# Reading the interface of a minibinder for a Chromatiales host attachment protein

The target, a host attachment protein from Chromatiales: MPISWVLAADSSHAKILQADNRATPLVLVEEMEHPEARMKNADFYSDNAGRSFDSGGQGRHAMEPEVDAKSTEAQRFARTLCDRLRQAATDGRYDKLYVLAAPAFLGILRECLDDNVKGRIAGEVPKDVVRQTAEDIRKKLPDFL

The starting minibinder, 68 residues long: PQLIYDEDEPEDAIEYVDYLFRRYFLAKEYKFEYYRKNSKINDEEFEYYLALYRRLLRLREERLARNQ

Modelled complex:
């Protein structure tokens, strides 16, 4: 019988929950935080500014969304979550995956998910629900997982 | 994967799919050969989200008309 995992995440916080192959309540498996995603650009700038900006600044003026420290930290957290899901899939810990995340962060997660994990995704919910209870998160998902 | 959303409040789903088109699918248009060669997006997935985007925009328009 398939085991479902549920990832609820935003750019600084994530929960992985499990349901044992039926309409059961979600049980928390793991909780992760990435406090660096809350750092202001000013804090990042003041601590390390002098050396890192001498080496060719023209590339950093491109109109790419990845140029500020907040976007970079969100991408780093997404890679951490993607690696965790990849390892767990390889270890046989889940068969189906549901992902609930704020719209922009869901898009970032999609960039780093490999084909094996993507193939297990049964549903996506573009909402930030990470601070909700397991019961409330369960209500966002189909009646049968 | 199936996108799960509230048909009466499609705005978050619109934002997600719009994000995918701006960052991922339309950037693919400028670097189409690189992304196609690296298999980041297949045609079936693109067509799914395109059809979904059109549906979501229609749902929003219908809700706004109902509220007028």

The site has two parts. A target strand around E124 pairs, backbone to backbone, with the binder's N-terminal segment. Beside it, a target helix bearing P103, G107, R110 and E111 faces the binder's helices 1 and 3. All structures and changes in binding described here come from computation, and none has been checked by experiment.

Every edit is to the binder, and each mutant is built from and compared with the running best, initially the starting design.

## The N-terminal segment

What does Q2Y/E29R/N38H do? Binder Q2 forms backbone hydrogen bonds with target A122 and E124, while E29 in helix 1 and N38 in a loop make no lasting contact.

Prediction: Modelled binding is essentially unchanged, and the edits are dropped. Y2 rests against target I121 and keeps the backbone bond to E124, but not to A122. H38 grazes target E111, and binder Y16, R23 and Y49 each lose a contact, so gains and losses may cancel.

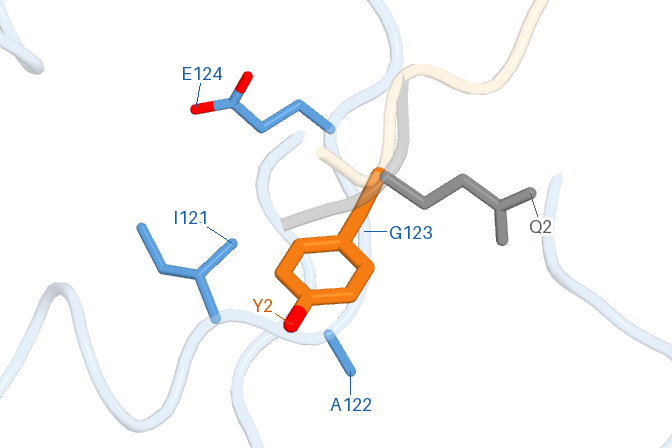
Q2Y near target I121 to E124, with the old side chain in gray, the new one in orange and target residues in blue. Dashes in these pictures mark polar contacts in a single prediction; the text counts only contacts that most of the models share.

How about P1K? The binder's first residue lies against target I121 and E124.

Prediction: The mutant is level by the score and is not kept. K1 contacts target I121 and A122 but brings its positive charge near R110, evidently with little net effect.

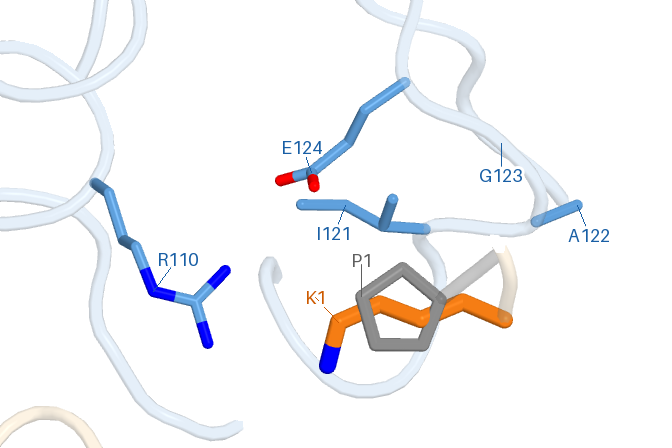
P1K with target R110 and I121 to E124.

## The helical face and its neighbours

What if the same edit comes with two in helix 1, as P1K/E15P/Y16Q? Binder P1 meets the target strand, and E15 touches target P103. Y16 spans target P103, L106, G107, E124 and P126, and hydrogen-bonds to E124.

Prediction: The mutant is far less likely to bind, by the model, and has no reliable placement. Since P1K alone is neutral, suspicion falls on the other two: proline can disrupt a helix, and glutamine lacks tyrosine's broad ring.

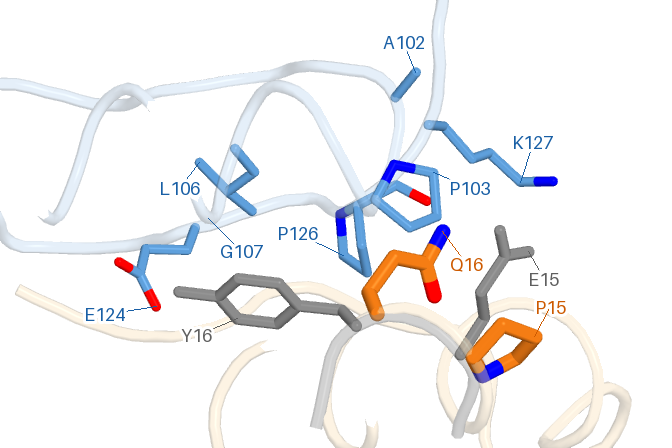
Y16Q and E15P, overlaid on the earlier design's pose, near target P103, L106, G107, E124 and P126.

Can Y16S on its own tell us more? It swaps the ring bridging the target's helix and strand for a short side chain that still has a hydroxyl.

Prediction: A large predicted loss follows, with no dependable bound arrangement. Serine presumably can neither fill the space beside target G107 nor carry its hydroxyl as far as E124.

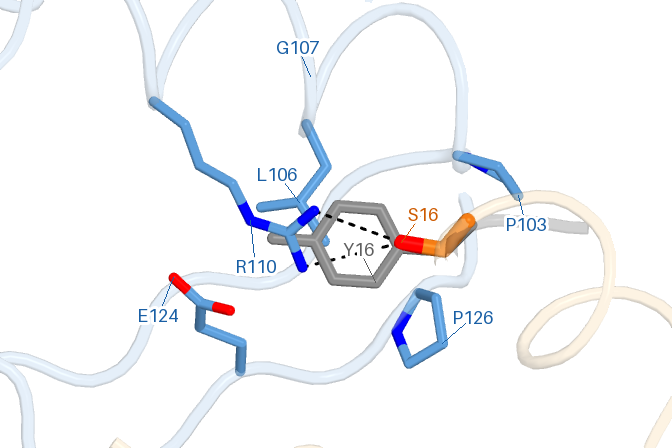
Y16S among target P103, L106, G107, R110, E124 and P126.

What happens with I4K/D12F/Y49W? Binder I4 touches target G123, V125 and P142 and pairs with the backbone of E124. D12 in helix 1 touches target P103 and forms a salt bridge with K127, while Y49 in helix 3 hydrogen-bonds to target R110 and E124.

Prediction: Predicted binding is sharply reduced, and the docking becomes uncertain. A charge on a nonpolar patch, a lost salt bridge or a bulkier ring with no hydroxyl could each contribute.

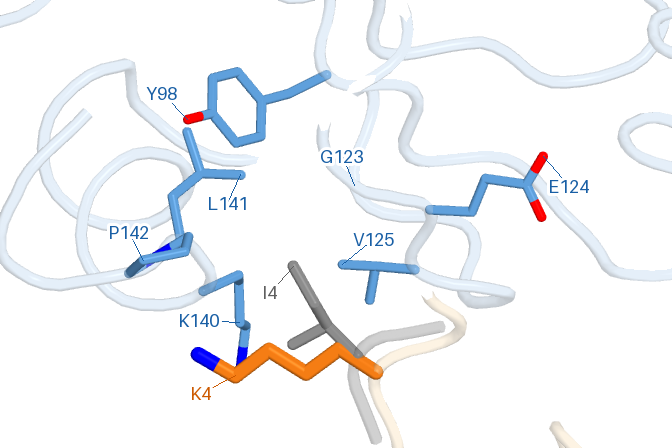
I4K beside target G123, E124, V125 and P142.

How does L20H/R23K/E45M fare? In helix 1, binder L20 leans on target R110 and R23 forms a salt bridge with target E111. E45 in helix 3 forms another with R110.

Prediction: It is inferior by the score, with no trustworthy pose, so the starting design remains the running best. Weaker charge pairing is a plausible cause, since methionine cannot form a salt bridge, but the edits cannot be separated.

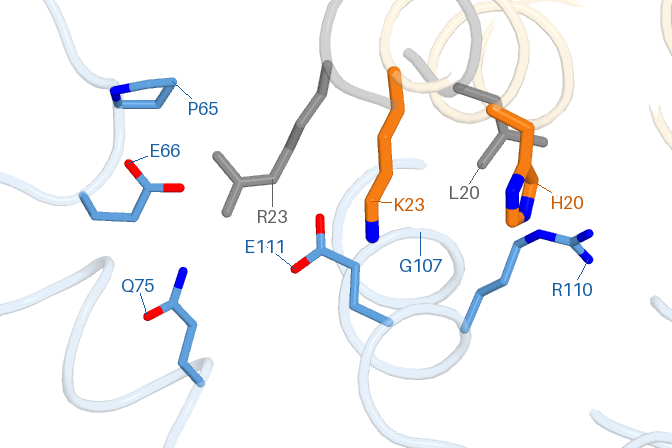
R23K and L20H, superimposed on the earlier design's pose, near target G107, R110 and E111.

## The loops at the rim

What should we expect from Q2Y/V17L/S39R? Binder Q2 pairs with target A122 and E124, whereas V17 in helix 1 and S39 in a loop have no regular target partner.

Prediction: This is a predicted gain, and the mutant becomes the running best. Y2 hydrogen-bonds to target R110 and lies against I121 and E124, which binder P1 no longer touches. L17 and R39 make no stable contact, but binder K40 gains a backbone hydrogen bond to target K118. The new ring, internal packing or a shifted loop could be responsible.

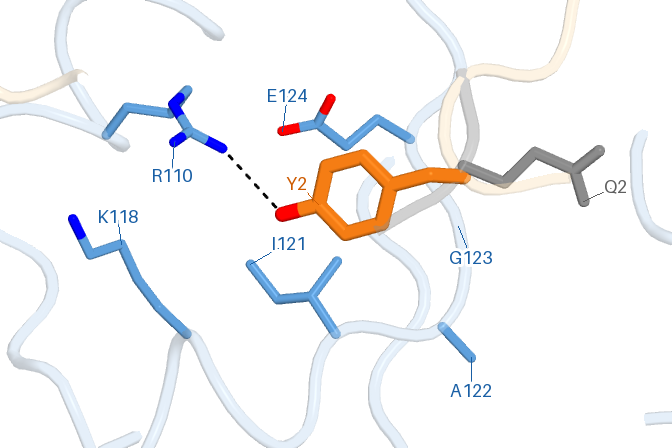
Q2Y with target R110, K118 and I121 to E124.

What about K40P? This binder loop lysine lies against target E111, hydrogen-bonds to its backbone, and makes the backbone bond to K118.

Prediction: Predicted binding is improved, and K40P joins the running best. P40 nestles against target R110 and E111, with backbone hydrogen bonds to R110 and K118, although binder Y49 lets go of R110. Proline restricts the backbone and may hold the loop in a shape that suits the target helix.

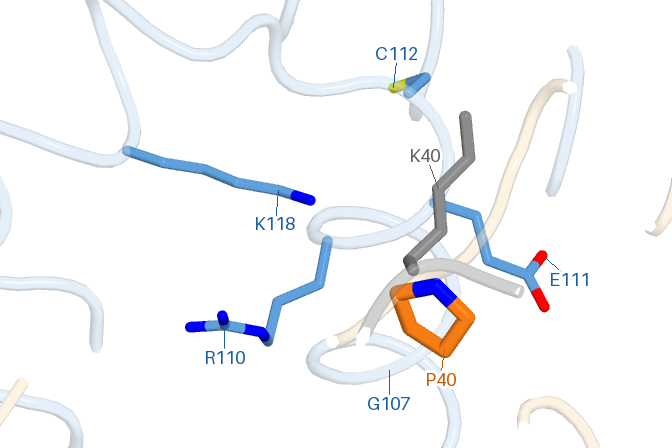
K40P beside target R110, E111 and K118.

## Around target R110 and E111

What does Y19Q change? In the running best, this helix 1 tyrosine covers target A104, G107, I108 and E111 and hydrogen-bonds to E111.

Prediction: The mutant is less likely to bind, by the model, and is set aside. Q19 reaches only target A104, and binder Y16 and P40 lose packing on the same helix, despite gains along the strand. A flat ring probably suits the shallow surface left by alanine and glycine better than a flexible amide does.

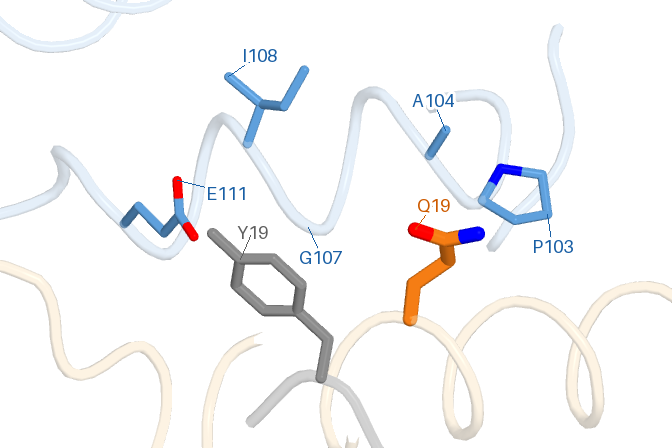
Y19Q facing target A104, G107, I108 and E111.

Where does A13K/R39A/Y49G lead? Binder A13 in helix 1 just brushes target P126, R39 now has a backbone hydrogen bond to target K118, and Y49 hydrogen-bonds to target E124.

Prediction: It is far inferior by the score, and no convincing complex emerges. Glycine removes the tyrosine's hydrogen bond and may loosen helix 3, while lysine may crowd target P126. The share due to R39A is unknown.

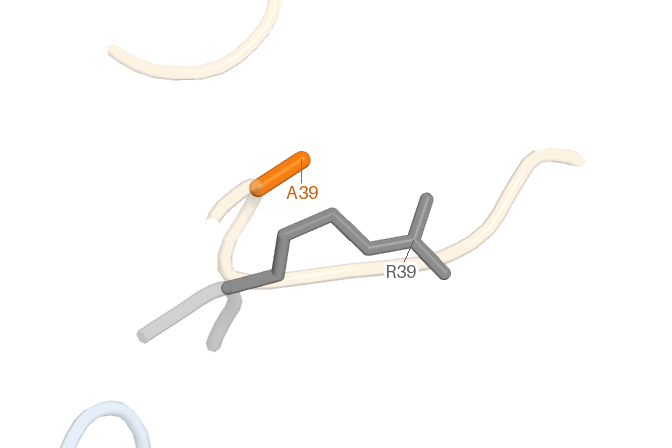
R39A, with no target residue near enough to be drawn.

And I4V/L20W/R23N? Binder I4 pairs with target E124 and touches V125 and P142. L20 skims target G107 and R110, and R23 holds its salt bridge to target E111.

Prediction: The predicted loss is large, leaving the binder's position unresolved and the running best as it was. Valine has less reach, tryptophan may not fit, and asparagine gives up the charge; any of these could matter.

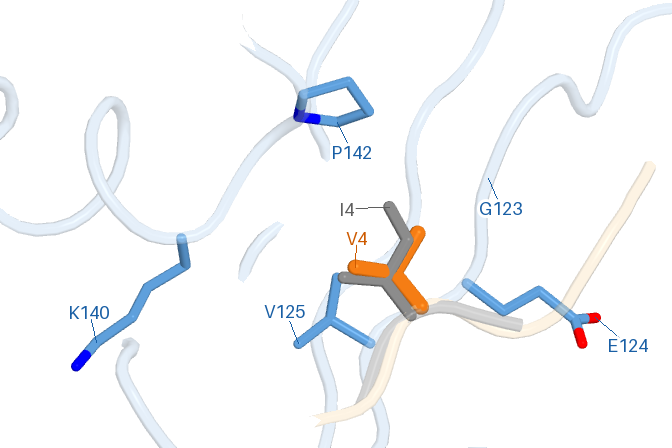
I4V near target G123, E124, V125, K140 and P142.

What does N38H do by itself? This binder loop asparagine makes only glancing contact with target E111.

Prediction: Predicted binding is about the same, so the edit is not adopted. Histidine touches E111 just as lightly, which suggests that this position contributes little directly.

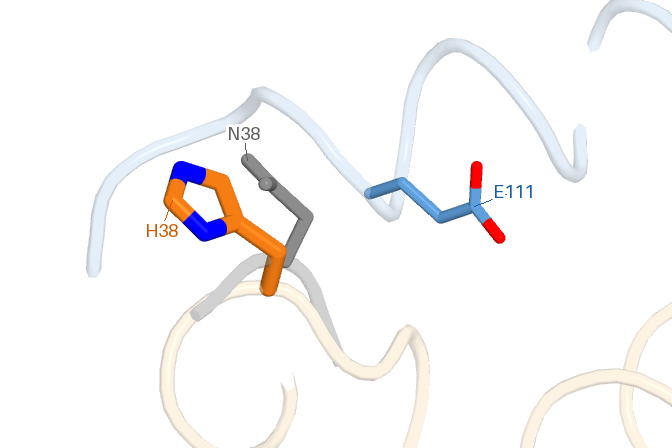
N38H next to target E111.

What if it is combined as N38H/L56A/R58K? Binder N38 grazes target E111, while L56 and R58 in helix 3 have no persistent target contact.

Prediction: The mutant is superior by the score, and all three edits enter the running best. H38 still only grazes E111, A56 and K58 stay off the interface, and binder Y49 regains its hydrogen bond to target R110. With N38H neutral alone, an indirect effect through helix 3 is plausible, but contacts at the edited positions do not explain the gain.

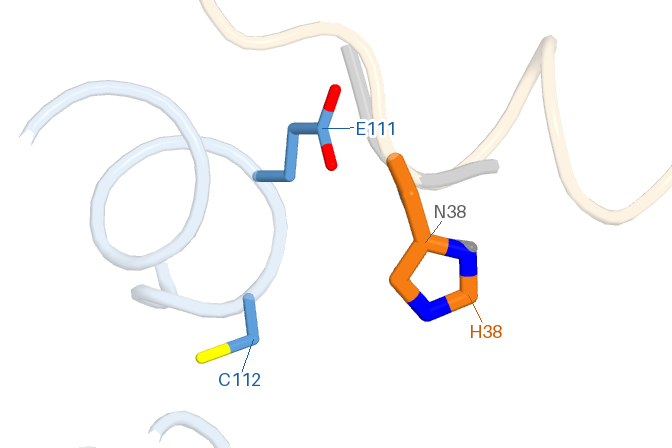
N38H with target E111 and C112.

## Along the target strand

How does D12E/A13V/I41M turn out? Binder D12 rests on target P103, A13 brushes target P126, and the loop residue I41 only just reaches target R110.

Prediction: Predicted binding is reduced, and the edits are discarded. E12 forms a salt bridge with target K127 and V13 settles against P126, but packing is lost between binder L3 and target E124, Y19 and E111, and P40 and R110. The new local contacts may come at the expense of the wider fit.

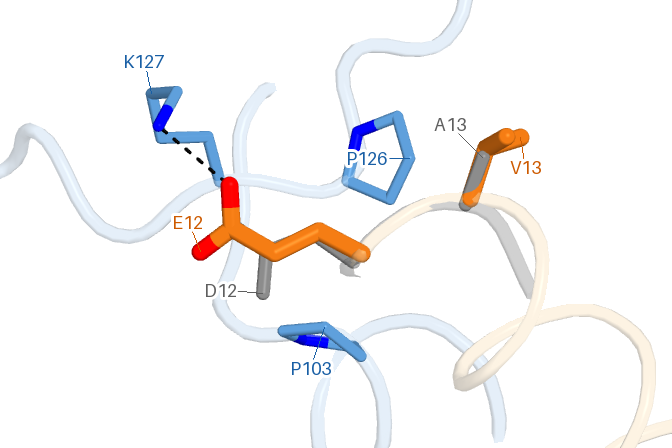
D12E and A13V near target P103, P126 and K127.

What follows from Y2Q, a return to the starting residue? Binder Y2 lies along target I121 to E124 and hydrogen-bonds to E124, in addition to pairing with its backbone.

Prediction: There is no appreciable predicted change, and Y2 stays. Q2 makes backbone bonds to target A122 and E124, so strand pairing seems to matter more than the ring. This also casts doubt on Q2Y as the source of the gain from Q2Y/V17L/S39R.

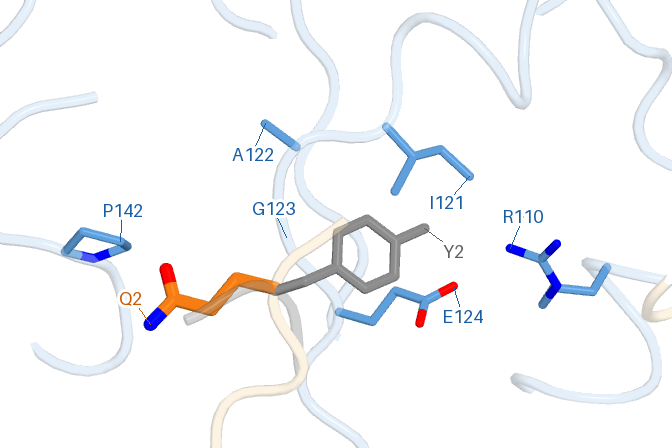
Y2Q alongside target R110, I121 to E124 and P142.

And with two loop edits added, as Y2Q/H38N/R39P? Binder Y2 covers the target strand, H38 grazes target E111, and R39 lightly touches target R110 and K118.

Prediction: The mutant is about as likely to bind, by the model, and the running best stands. Q2 again pairs with the strand, N38 and P39 make only faint contact, and binder P40 loses its packing against target R110. These side chains appear to be replaceable.

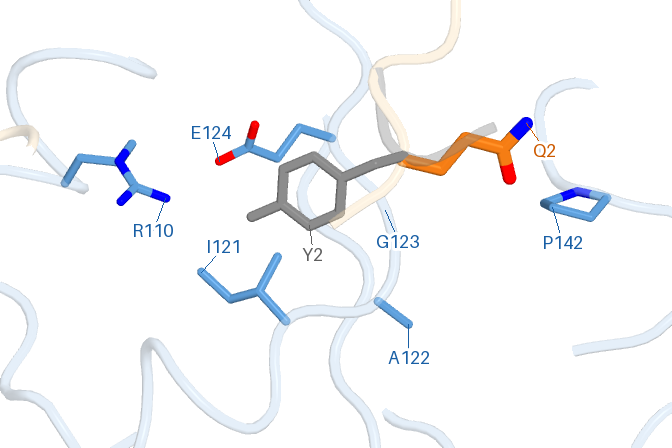
Y2Q in the combined mutant, with target R110, I121 to E124 and P142.

## Where strand and helix meet

What does Y16E do? Binder Y16 now contacts target P103, L106, G107, R110, E124 and P126, with its hydrogen bond to E124 in place.

Prediction: Predicted binding is greatly reduced, with no credible pose, and tyrosine stays. Glutamate may repel target E124, but uncharged serine also fares very poorly here, so loss of the ring is the likelier common cause.

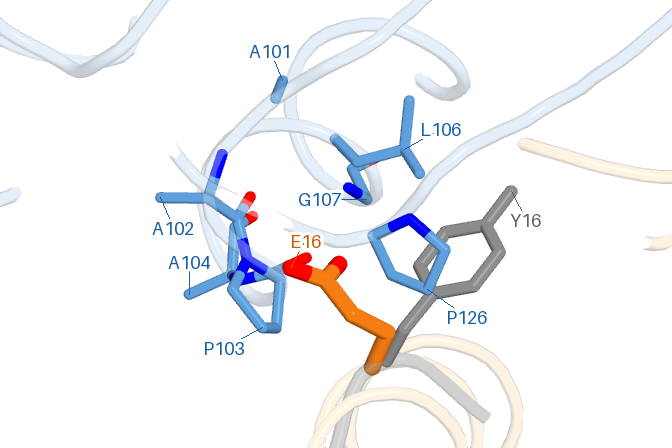
Y16E, laid onto the earlier design's pose, near target P103, L106, G107 and P126.

What comes of L3D/Y19Q/F32L? Binder L3 lies against target E124 and P126, and Y19 covers target G107 and hydrogen-bonds to E111. F32, in a loop, has no consistent target contact.

Prediction: This is a large predicted loss, and the binder cannot be placed with confidence. Y19Q alone costs less in an earlier background, suggesting added harm from an aspartate beside target E124, from altered folding around binder position 32, or both.

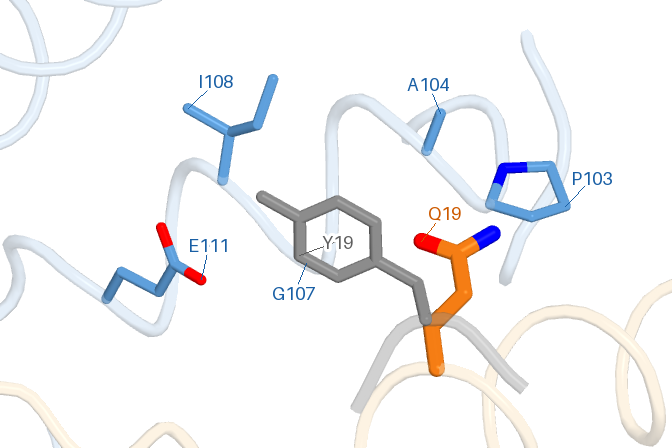
Y19Q near target P103, A104, G107, I108 and E111.

## The whole interface

The overall best carries Q2Y/V17L/N38H/S39R/K40P/L56A/R58K. By the model, it is far more likely to bind than the starting design, and its interface is predicted with confidence.

Its sequence: PYLIYDEDEPEDAIEYLDYLFRRYFLAKEYKFEYYRKHRPINDEEFEYYLALYRRALKLREERLARNQ

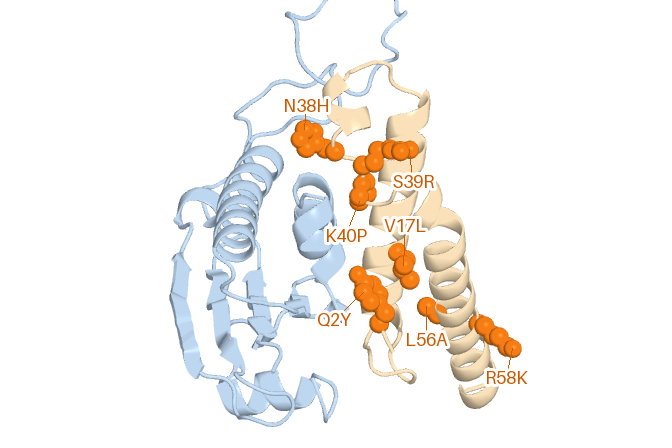
The final complex, with the target pale blue, the binder pale orange and side chains that differ from the start as orange spheres.

So what does this target want from a binder? The predictions favor tyrosine at binder position 16, bridging the target's helix and strand, and at 19, lying over target G107 and bonding to E111. They also favor proline over lysine at 40, against target R110 and E111. Single edits support each of these choices.

With less certainty, because the evidence comes from combined edits, they favor an N-terminal backbone paired with target E124, with nonpolar L3 and I4 beside it. The same holds for binder R23 opposite target E111, E45 opposite target R110, and Y49 hydrogen-bonding to target R110 and E124. Binder positions 1, 2, 38 and 39 appear tolerant of change.

Above all, the predictions argue against replacing the rings at 16 and 19 with smaller polar side chains. More tentatively, they discourage charges at 3 and 4, great bulk at 20, and proline or glycine within the contacting helices. They favor preserving the fit across both the target's helix and its strand over adding a contact at one edge.